Redesigning a minibinder for an Ig-like domain

The target is an Ig-like domain-containing protein from Escherichia coli.

Target sequence: ISTVTATINSSSQSQNVTFIADVRTAQIAELVVIKDGSAADGVMANMLRARVTDAFGNALAGQTVSVLAGNSATVASTVTTKPDGTVEISVTSQTAGISAVTASINSSSQSRDVTFIADVRTAKIAELEVIRDNAVADGSTA

Starting binder sequence: SRELMRLRIEANGEPMLVVIAPAGEEMRRIVSAAQGVLDRYAAAGENPPESELLRDLREAVDRARQ

Co-folded model of the target and the binder:
Amino acid sequence: ISTVTATINSSSQSQNVTFIADVRTAQIAELVVIKDGSAADGVMANMLRARVTDAFGNALAGQTVSVLAGNSATVASTVTTKPDGTVEISVTSQTAGISAVTASINSSSQSRDVTFIADVRTAKIAELEVIRDNAVADGSTA
Amino acid sequence: SRELMRLRIEANGEPMLVVIAPAGEEMRRIVSAAQGVLDRYAAAGENPPESELLRDLREAVDRARQ
């Protein structure tokens, strides 16, 4: 609620004005990483928080934010902002490395990197194969 | 011709160690030693540091090469 006061010749009047948030201009005002470095075990999550506002900075509740994650990480495809205009994004992965997480609404987007570390408890022999060291191209003849 | 073999150890798509050694008894010893280390780490209660696994793997492989 904002008060607007008009004054003329030592007389004044005021009225309260309520600004209504404008969802048509919704934008990702902020995207921050709040937990990083989780194990790539598909269970431990990295976490981000998005904040959605209109063009004037008013928090927008109930807004659907589209989410994508790279490097085979898993996220919900959409999340919905809370009454304060924020929403948490939970990210898991079974692939170690950097995953870019992008939050979007309308034509607005922001992206942040999160890192998943290898879960060494799953380390395994992934390959055991013969390497041939003789080659016909070396010109050997007997 | 001498046959060489490549042993590759990975976790979550991340390469951790590659060992090249002659086929036969030497590589069999290396595989057995490495598997023993991997089995021990698979039983850990929490995710140990990658550097500790790498150190233990390298030591086990070195001893097996003789």

All structures and binding outcomes here are computed rather than measured.

The first design changes Gly45 to Pro in a binder loop, where the glycine backbone hydrogen-bonds to the target's Arg121. Relative to the starting baseline, the replacement leaves the predicted association essentially unaltered. Proline loses the bond and only grazes Arg121, suggesting that the bond matters little. The baseline stays.

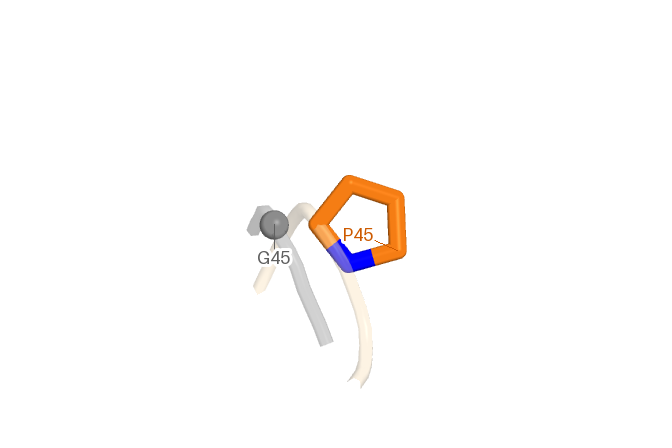
Gly45 to Pro, with the old residue gray and the new one orange; target residues, blue in other close-ups, are too distant to appear. Here and below, any dashes link polar atoms that lie close in one sampled model; the text follows the consensus of the predictions, so the two can differ.

The next design combines Asn12 to Ser, Gly13 to Ser and Gly45 to Pro. Loop residue Asn12 hydrogen-bonds to the target backbone at Ala40, Gln94, Ala96 and Asp119, while Gly13 has no stable contact. Predicted affinity moves upward, and all three replacements enter the baseline. Ser12 keeps those bonds except the one to Gln94, and rests against the target's Ala96 and Ala118, while Ser13 brushes its Gln94 and Thr95. The smaller residue at 12 may fit better, though neither serine is tested alone.

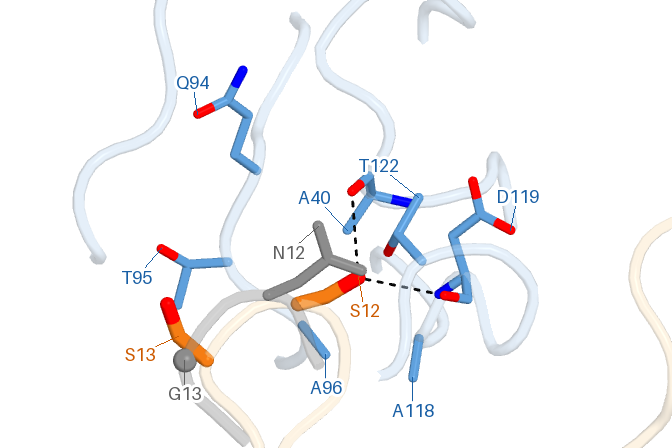
Asn12 to Ser and Gly13 to Ser, near target Ala40, Gln94, Ala96 and Asp119.

Glu14 to Lys reverses a charge on the binder's second strand, against the target's Ala96. This is predicted to help binding, and Lys14 joins the baseline. The Ala96 contact is unchanged, so contacts alone do not explain the gain.

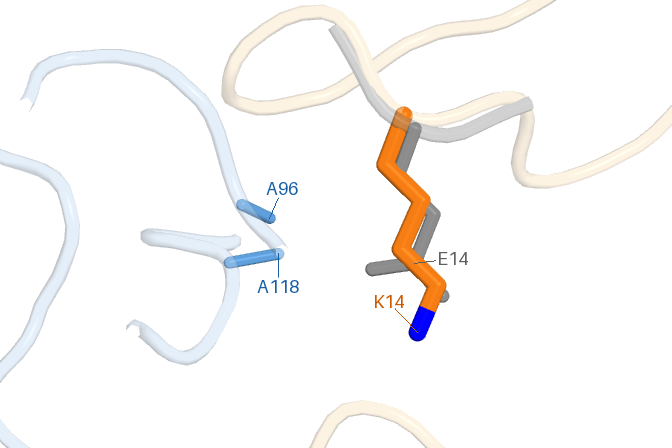
Glu14 to Lys, beside target Ala96 and Ala118.

Leu38 to Val, Glu46 to Gly and Glu50 to Arg come together. Leu38, in the first helix, lies against the target's Ala123 and Lys124, while the glutamates only skim the target. The modelled binder grips far worse, and the design is dropped. Val38 no longer reaches Lys124. Some contacts form, including a Gly46 backbone bond to target Arg121, but the binder's Ile9, Ala44 and Asn47 lose others. Shortening residue 38 may contribute by shifting the fit.

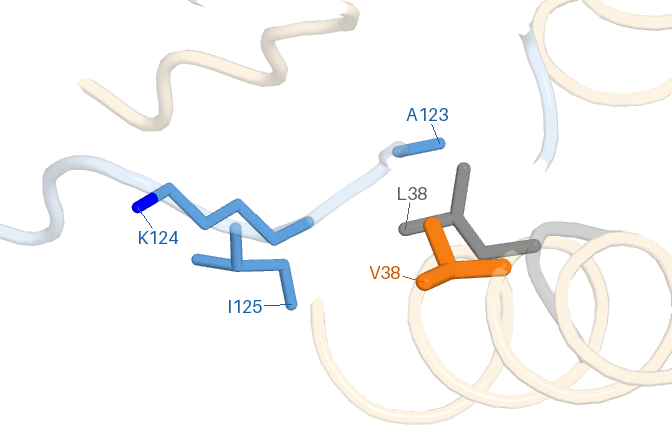
Leu38 to Val, with target Ala123, Lys124 and Ile125.

Ala11 to Trp enlarges a first-strand residue that touches the target's Ala123. In this model, it appears to leave the binder much worse at binding, so alanine stays. Tryptophan also reaches the target's Val120, but Ser12 loses its bond to target Ala40, and both Ser12 and Lys14 lose their packing against Ala96. The bulky ring probably displaces the neighboring loop.

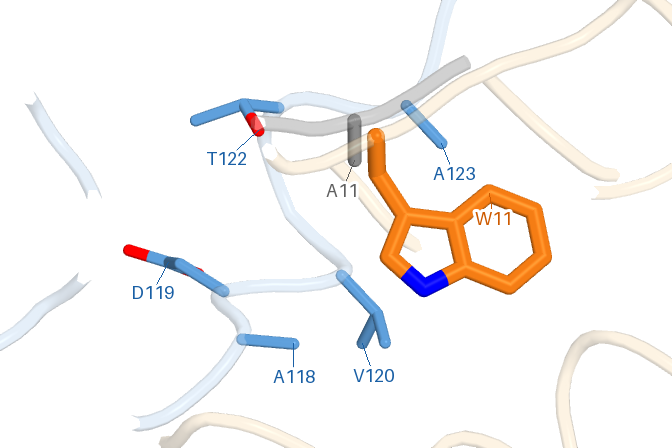
Ala11 to Trp, near target Val120, Thr122 and Ala123.

Another design makes Glu3 to Asp, Glu10 to Tyr and Ser12 to Ala. Glu3 touches the target's Val130, Glu10 meets its Lys124 and Ala126, and Ser12 bonds to its backbone. The result is a far weaker predicted hit than the baseline and is set aside. Asp3 and Tyr10 keep their contacts, but Ala12 has no hydroxyl to bond with target Ala40 and Asp119, a plausible cause. The binder's Arg6 also loses its salt bridge.

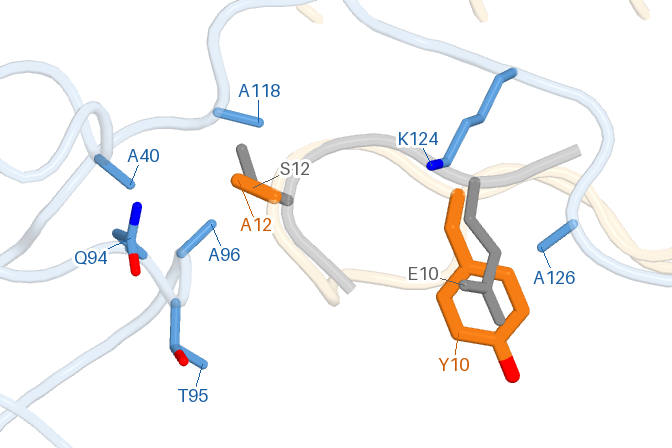
Ser12 to Ala and Glu10 to Tyr, with target Ala40, Ala96, Lys124 and Ala126.

Glu10 to Tyr returns alongside Ala42 to Glu and Leu53 to Gln. Ala42 grazes the target's Arg121, and Leu53, in the second helix, covers its Val120. Relative to the baseline, which stays, the predicted association weakens sharply. The binder cannot be placed reliably, so its contacts are unknown, although polar glutamine may be a poor partner for valine.

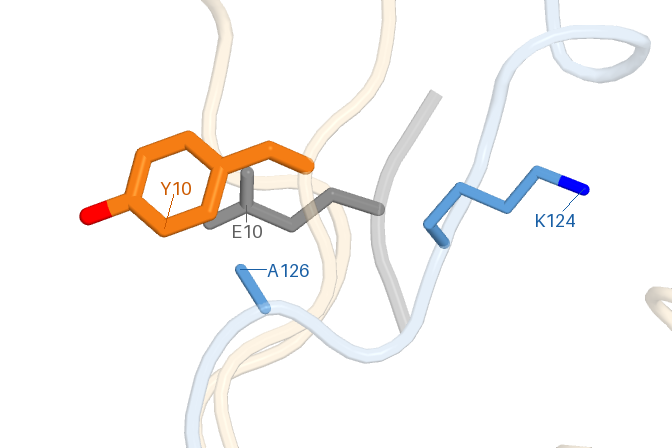
Glu10 to Tyr, with target Lys124 and Ala126.

Ala44 to Leu alters a binder loop residue resting on the target's Arg121. Computed affinity hardly moves, and alanine is retained. Leucine keeps the contact, while the binder's Pro45 gains a backbone bond to Arg121 and Pro48 loses its packing there, perhaps an even trade.

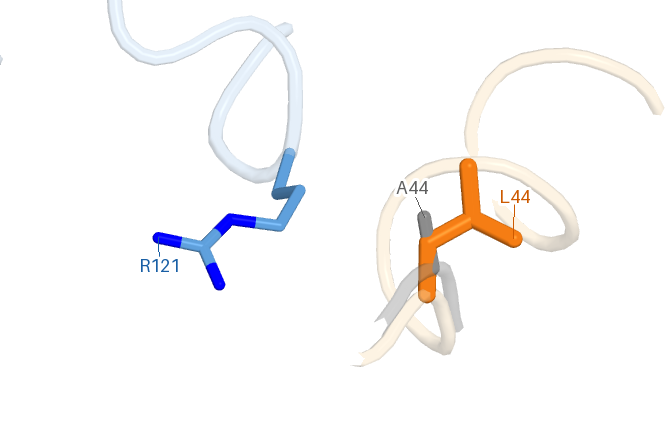
Ala44 to Leu, beside target Arg121.

Arg6 to Ala trims a first-strand residue that forms a salt bridge with the target's Glu127, pairs with its Glu129 backbone and touches its Ile131. The replacement is binding-neutral in the prediction and is not kept. Alanine preserves everything but the salt bridge, which therefore seems dispensable.

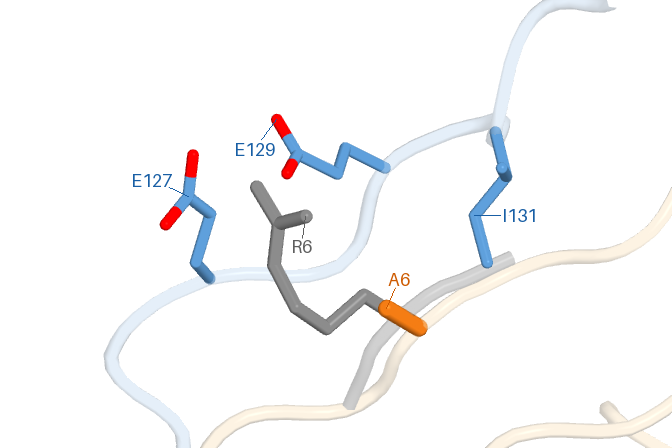
Arg6 to Ala, with target Glu127, Glu129 and Ile131.

The next design carries Lys14 to Arg, Ala42 to Ser, Ala44 to Ser and Leu53 to Asn. On the target, the lysine meets Ala96, the alanines sit by Arg121 and the leucine covers Val120. This binder is predicted to grip far worse and is discarded. Arg14 keeps its contact, but Ser44 and Asn53 now only brush their partners. Lost nonpolar packing is a likely cause, echoing the design with Gln53.

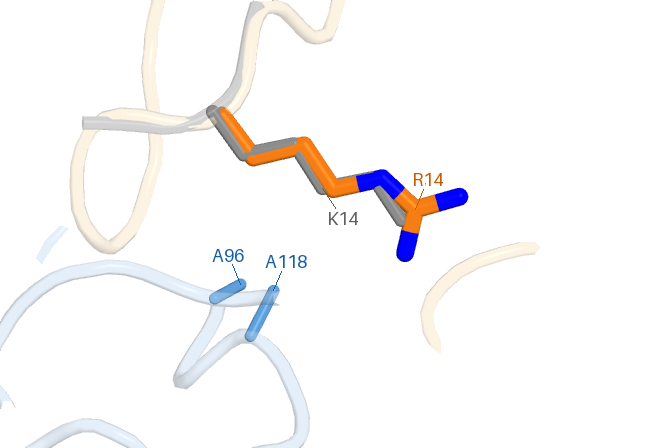
Lys14 to Arg, beside target Ala96 and Ala118.

Arg6 to Tyr, Arg8 to Tyr and Asn47 to Arg follow. Both original arginines form salt bridges with the target's Glu127, and loop residue Asn47 hydrogen-bonds to its backbone at Ala118 and Val120. In this model the binder appears worse at binding, so the baseline holds. The tyrosines preserve backbone pairing but give up the salt bridges. Arg47 trades its bonds to the backbone for salt bridges with target Asp41 and Asp119, and approaches the positive Arg121. Either site could be responsible.

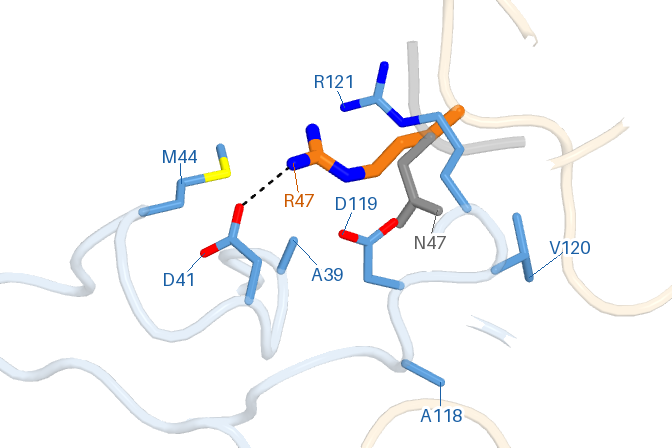
Asn47 to Arg, among target Ala39, Asp41, Asp119 and Arg121.

Glu10 to Arg reverses a charge where the binder pairs with the target's Lys124 backbone and touches its Ala126. The predicted hit is comparable to the baseline, and glutamate stays. Both contacts persist, though the Arg6 salt bridge disappears. Position 10 seems to work mainly through its backbone.

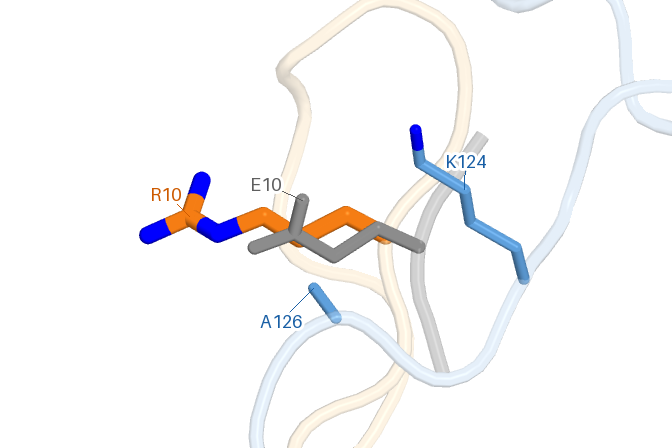
Glu10 to Arg, beside target Lys124 and Ala126.

Ala11 to Asn, Leu38 to Glu and Asn47 to Lys change both binder residues resting on the target's Ala123, plus the one bonded to its Ala118 and Val120. Relative to the baseline, they greatly weaken the computed association, and none is kept. No dependable bound structure emerges. Burying polar groups against Ala123 may be costly, as may losing the asparagine's bonds.

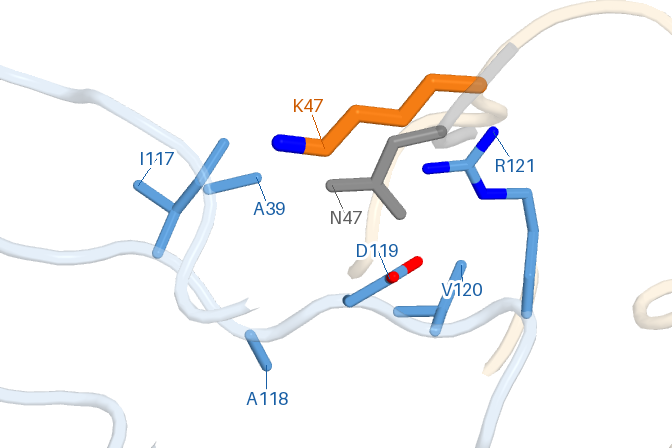
Asn47 to Lys, overlaid on the baseline's pose near target Ala118, Asp119, Val120 and Arg121.

Glu3 to Lys, Ser12 to Leu and Glu46 to Ile all fall in binder loops. Glu3 touches the target's Val130, Ser12 bonds to its Ala40, Ala96 and Asp119, and Glu46 skims its Arg121. Predicted affinity moves steeply downward, leaving the baseline in place. Lys3 and Ile46 make the same contacts as before, but Leu12 loses all those bonds and leans on target Ala40 and Asp41. As with alanine, the missing polar group is a likely culprit.

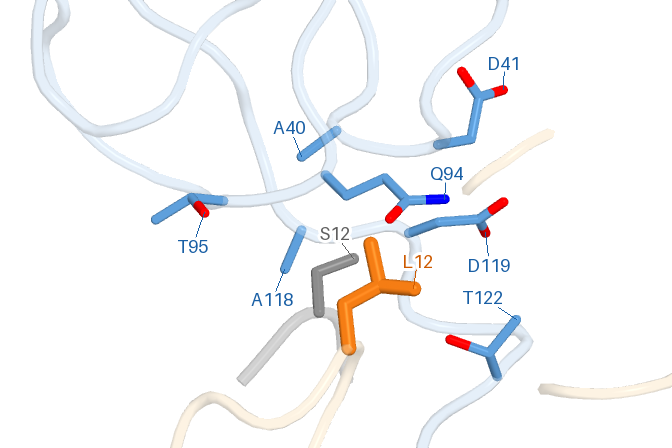
Ser12 to Leu, near target Ala40, Asp41 and Asp119.

Val18 to Thr, Gln35 to Glu, Leu38 to Met and Leu54 to Arg make up another design. Gln35 grazes the target's Ile125 and Leu38 rests on its Ala123 and Lys124, while the other two make no lasting contact. Together they are predicted to help binding, and all enter the baseline. Met38 keeps both partners, Glu35 settles against Ile125, and the binder's Tyr41 meets target Val120, although Ala44 loses its packing on Arg121. Thr18 and Arg54 remain off the interface. The first helix may sit more snugly, but no single replacement can take the credit.

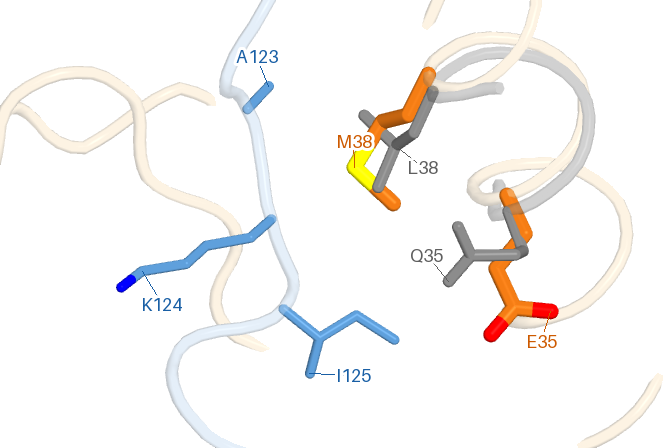
Leu38 to Met and Gln35 to Glu, with target Ala123, Lys124 and Ile125.

Asn47 to Arg is now made alone, replacing the amide that bonds to the target's Ala118 and Val120. The modelled binder grips worse, so asparagine stays. Arginine again forms salt bridges with target Asp41 and Asp119, but these apparently cannot offset the lost hydrogen bonds and likely repulsion from the target's Arg121.

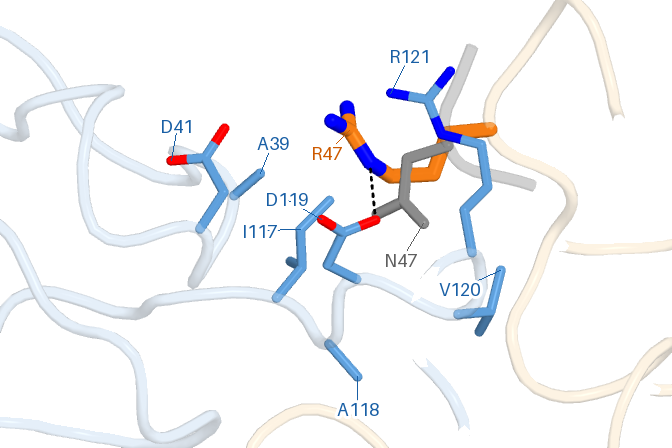
Asn47 to Arg, with target Asp41, Ala118, Asp119, Val120 and Arg121.

Ile9 to Val, Lys14 to Glu, Ser32 to Ala and Ala34 to Leu come together. Ile9 touches the target's Ile125 and Lys14 its Ala96, while the helix residues have no regular partner. In this model the binder appears worse at binding, and the design is dropped. Val9 makes only glancing contacts. The binder's Val31 and Met38 now meet Ile125, while Glu35 leaves it and Val31 loses target Leu128. Looser strand packing may contribute, as may undoing the earlier favorable replacement at 14, although Glu14 still touches Ala96.

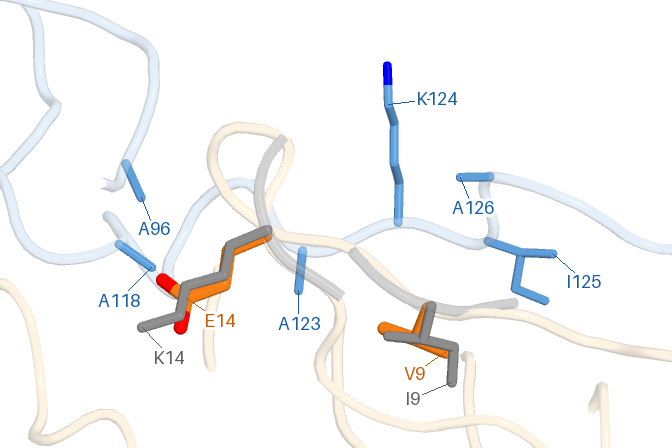
Ile9 to Val and Lys14 to Glu, with target Ala96, Ala123 and Ile125.

The best design overall carries Ser12, Ser13, Lys14, Thr18, Glu35, Met38, Pro45 and Arg54. It is predicted to bind far better than the starting binder, with a confidently modelled interface.

Final binder sequence: SRELMRLRIEASSKPMLTVIAPAGEEMRRIVSAAEGVMDRYAAAPENPPESELRRDLREAVDRARQ

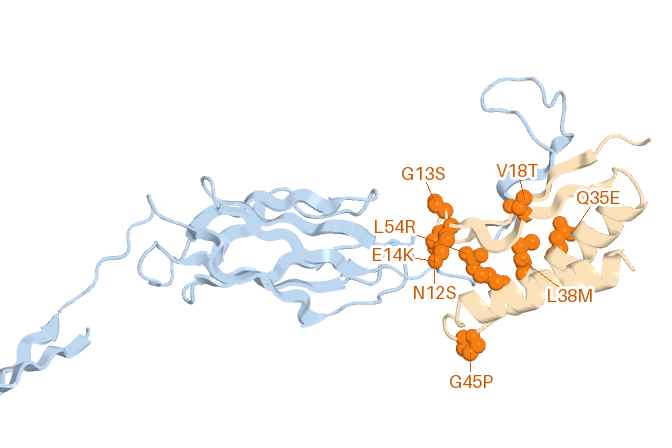
The final complex, with the target pale blue, the binder pale orange and the replaced side chains as orange spheres.

Against this target, the predictions favor a binder strand, residues 4 to 11, whose backbone pairs with the target from Lys124 to Ile131. Its nonpolar Met5, Leu7 and Ile9 cover the target's Ile125, Leu128 and Val130, while the side chains at binder positions 6 and 10 tolerate change. The predictions also favor a small residue at 11, lysine over glutamate at 14, and compact polar side chains that bond to the target backbone, namely serine at 12 and asparagine at 47.

On the binder's helices, the favored designs have methionine or leucine at 38 and leucine at 53, though this evidence comes from combined replacements. The predictions argue against bulk at 11 and against arginine at 47, even with its added salt bridges. Less directly, they disfavor nonpolar residues at 12, short or charged ones at 38, and polar ones at 53.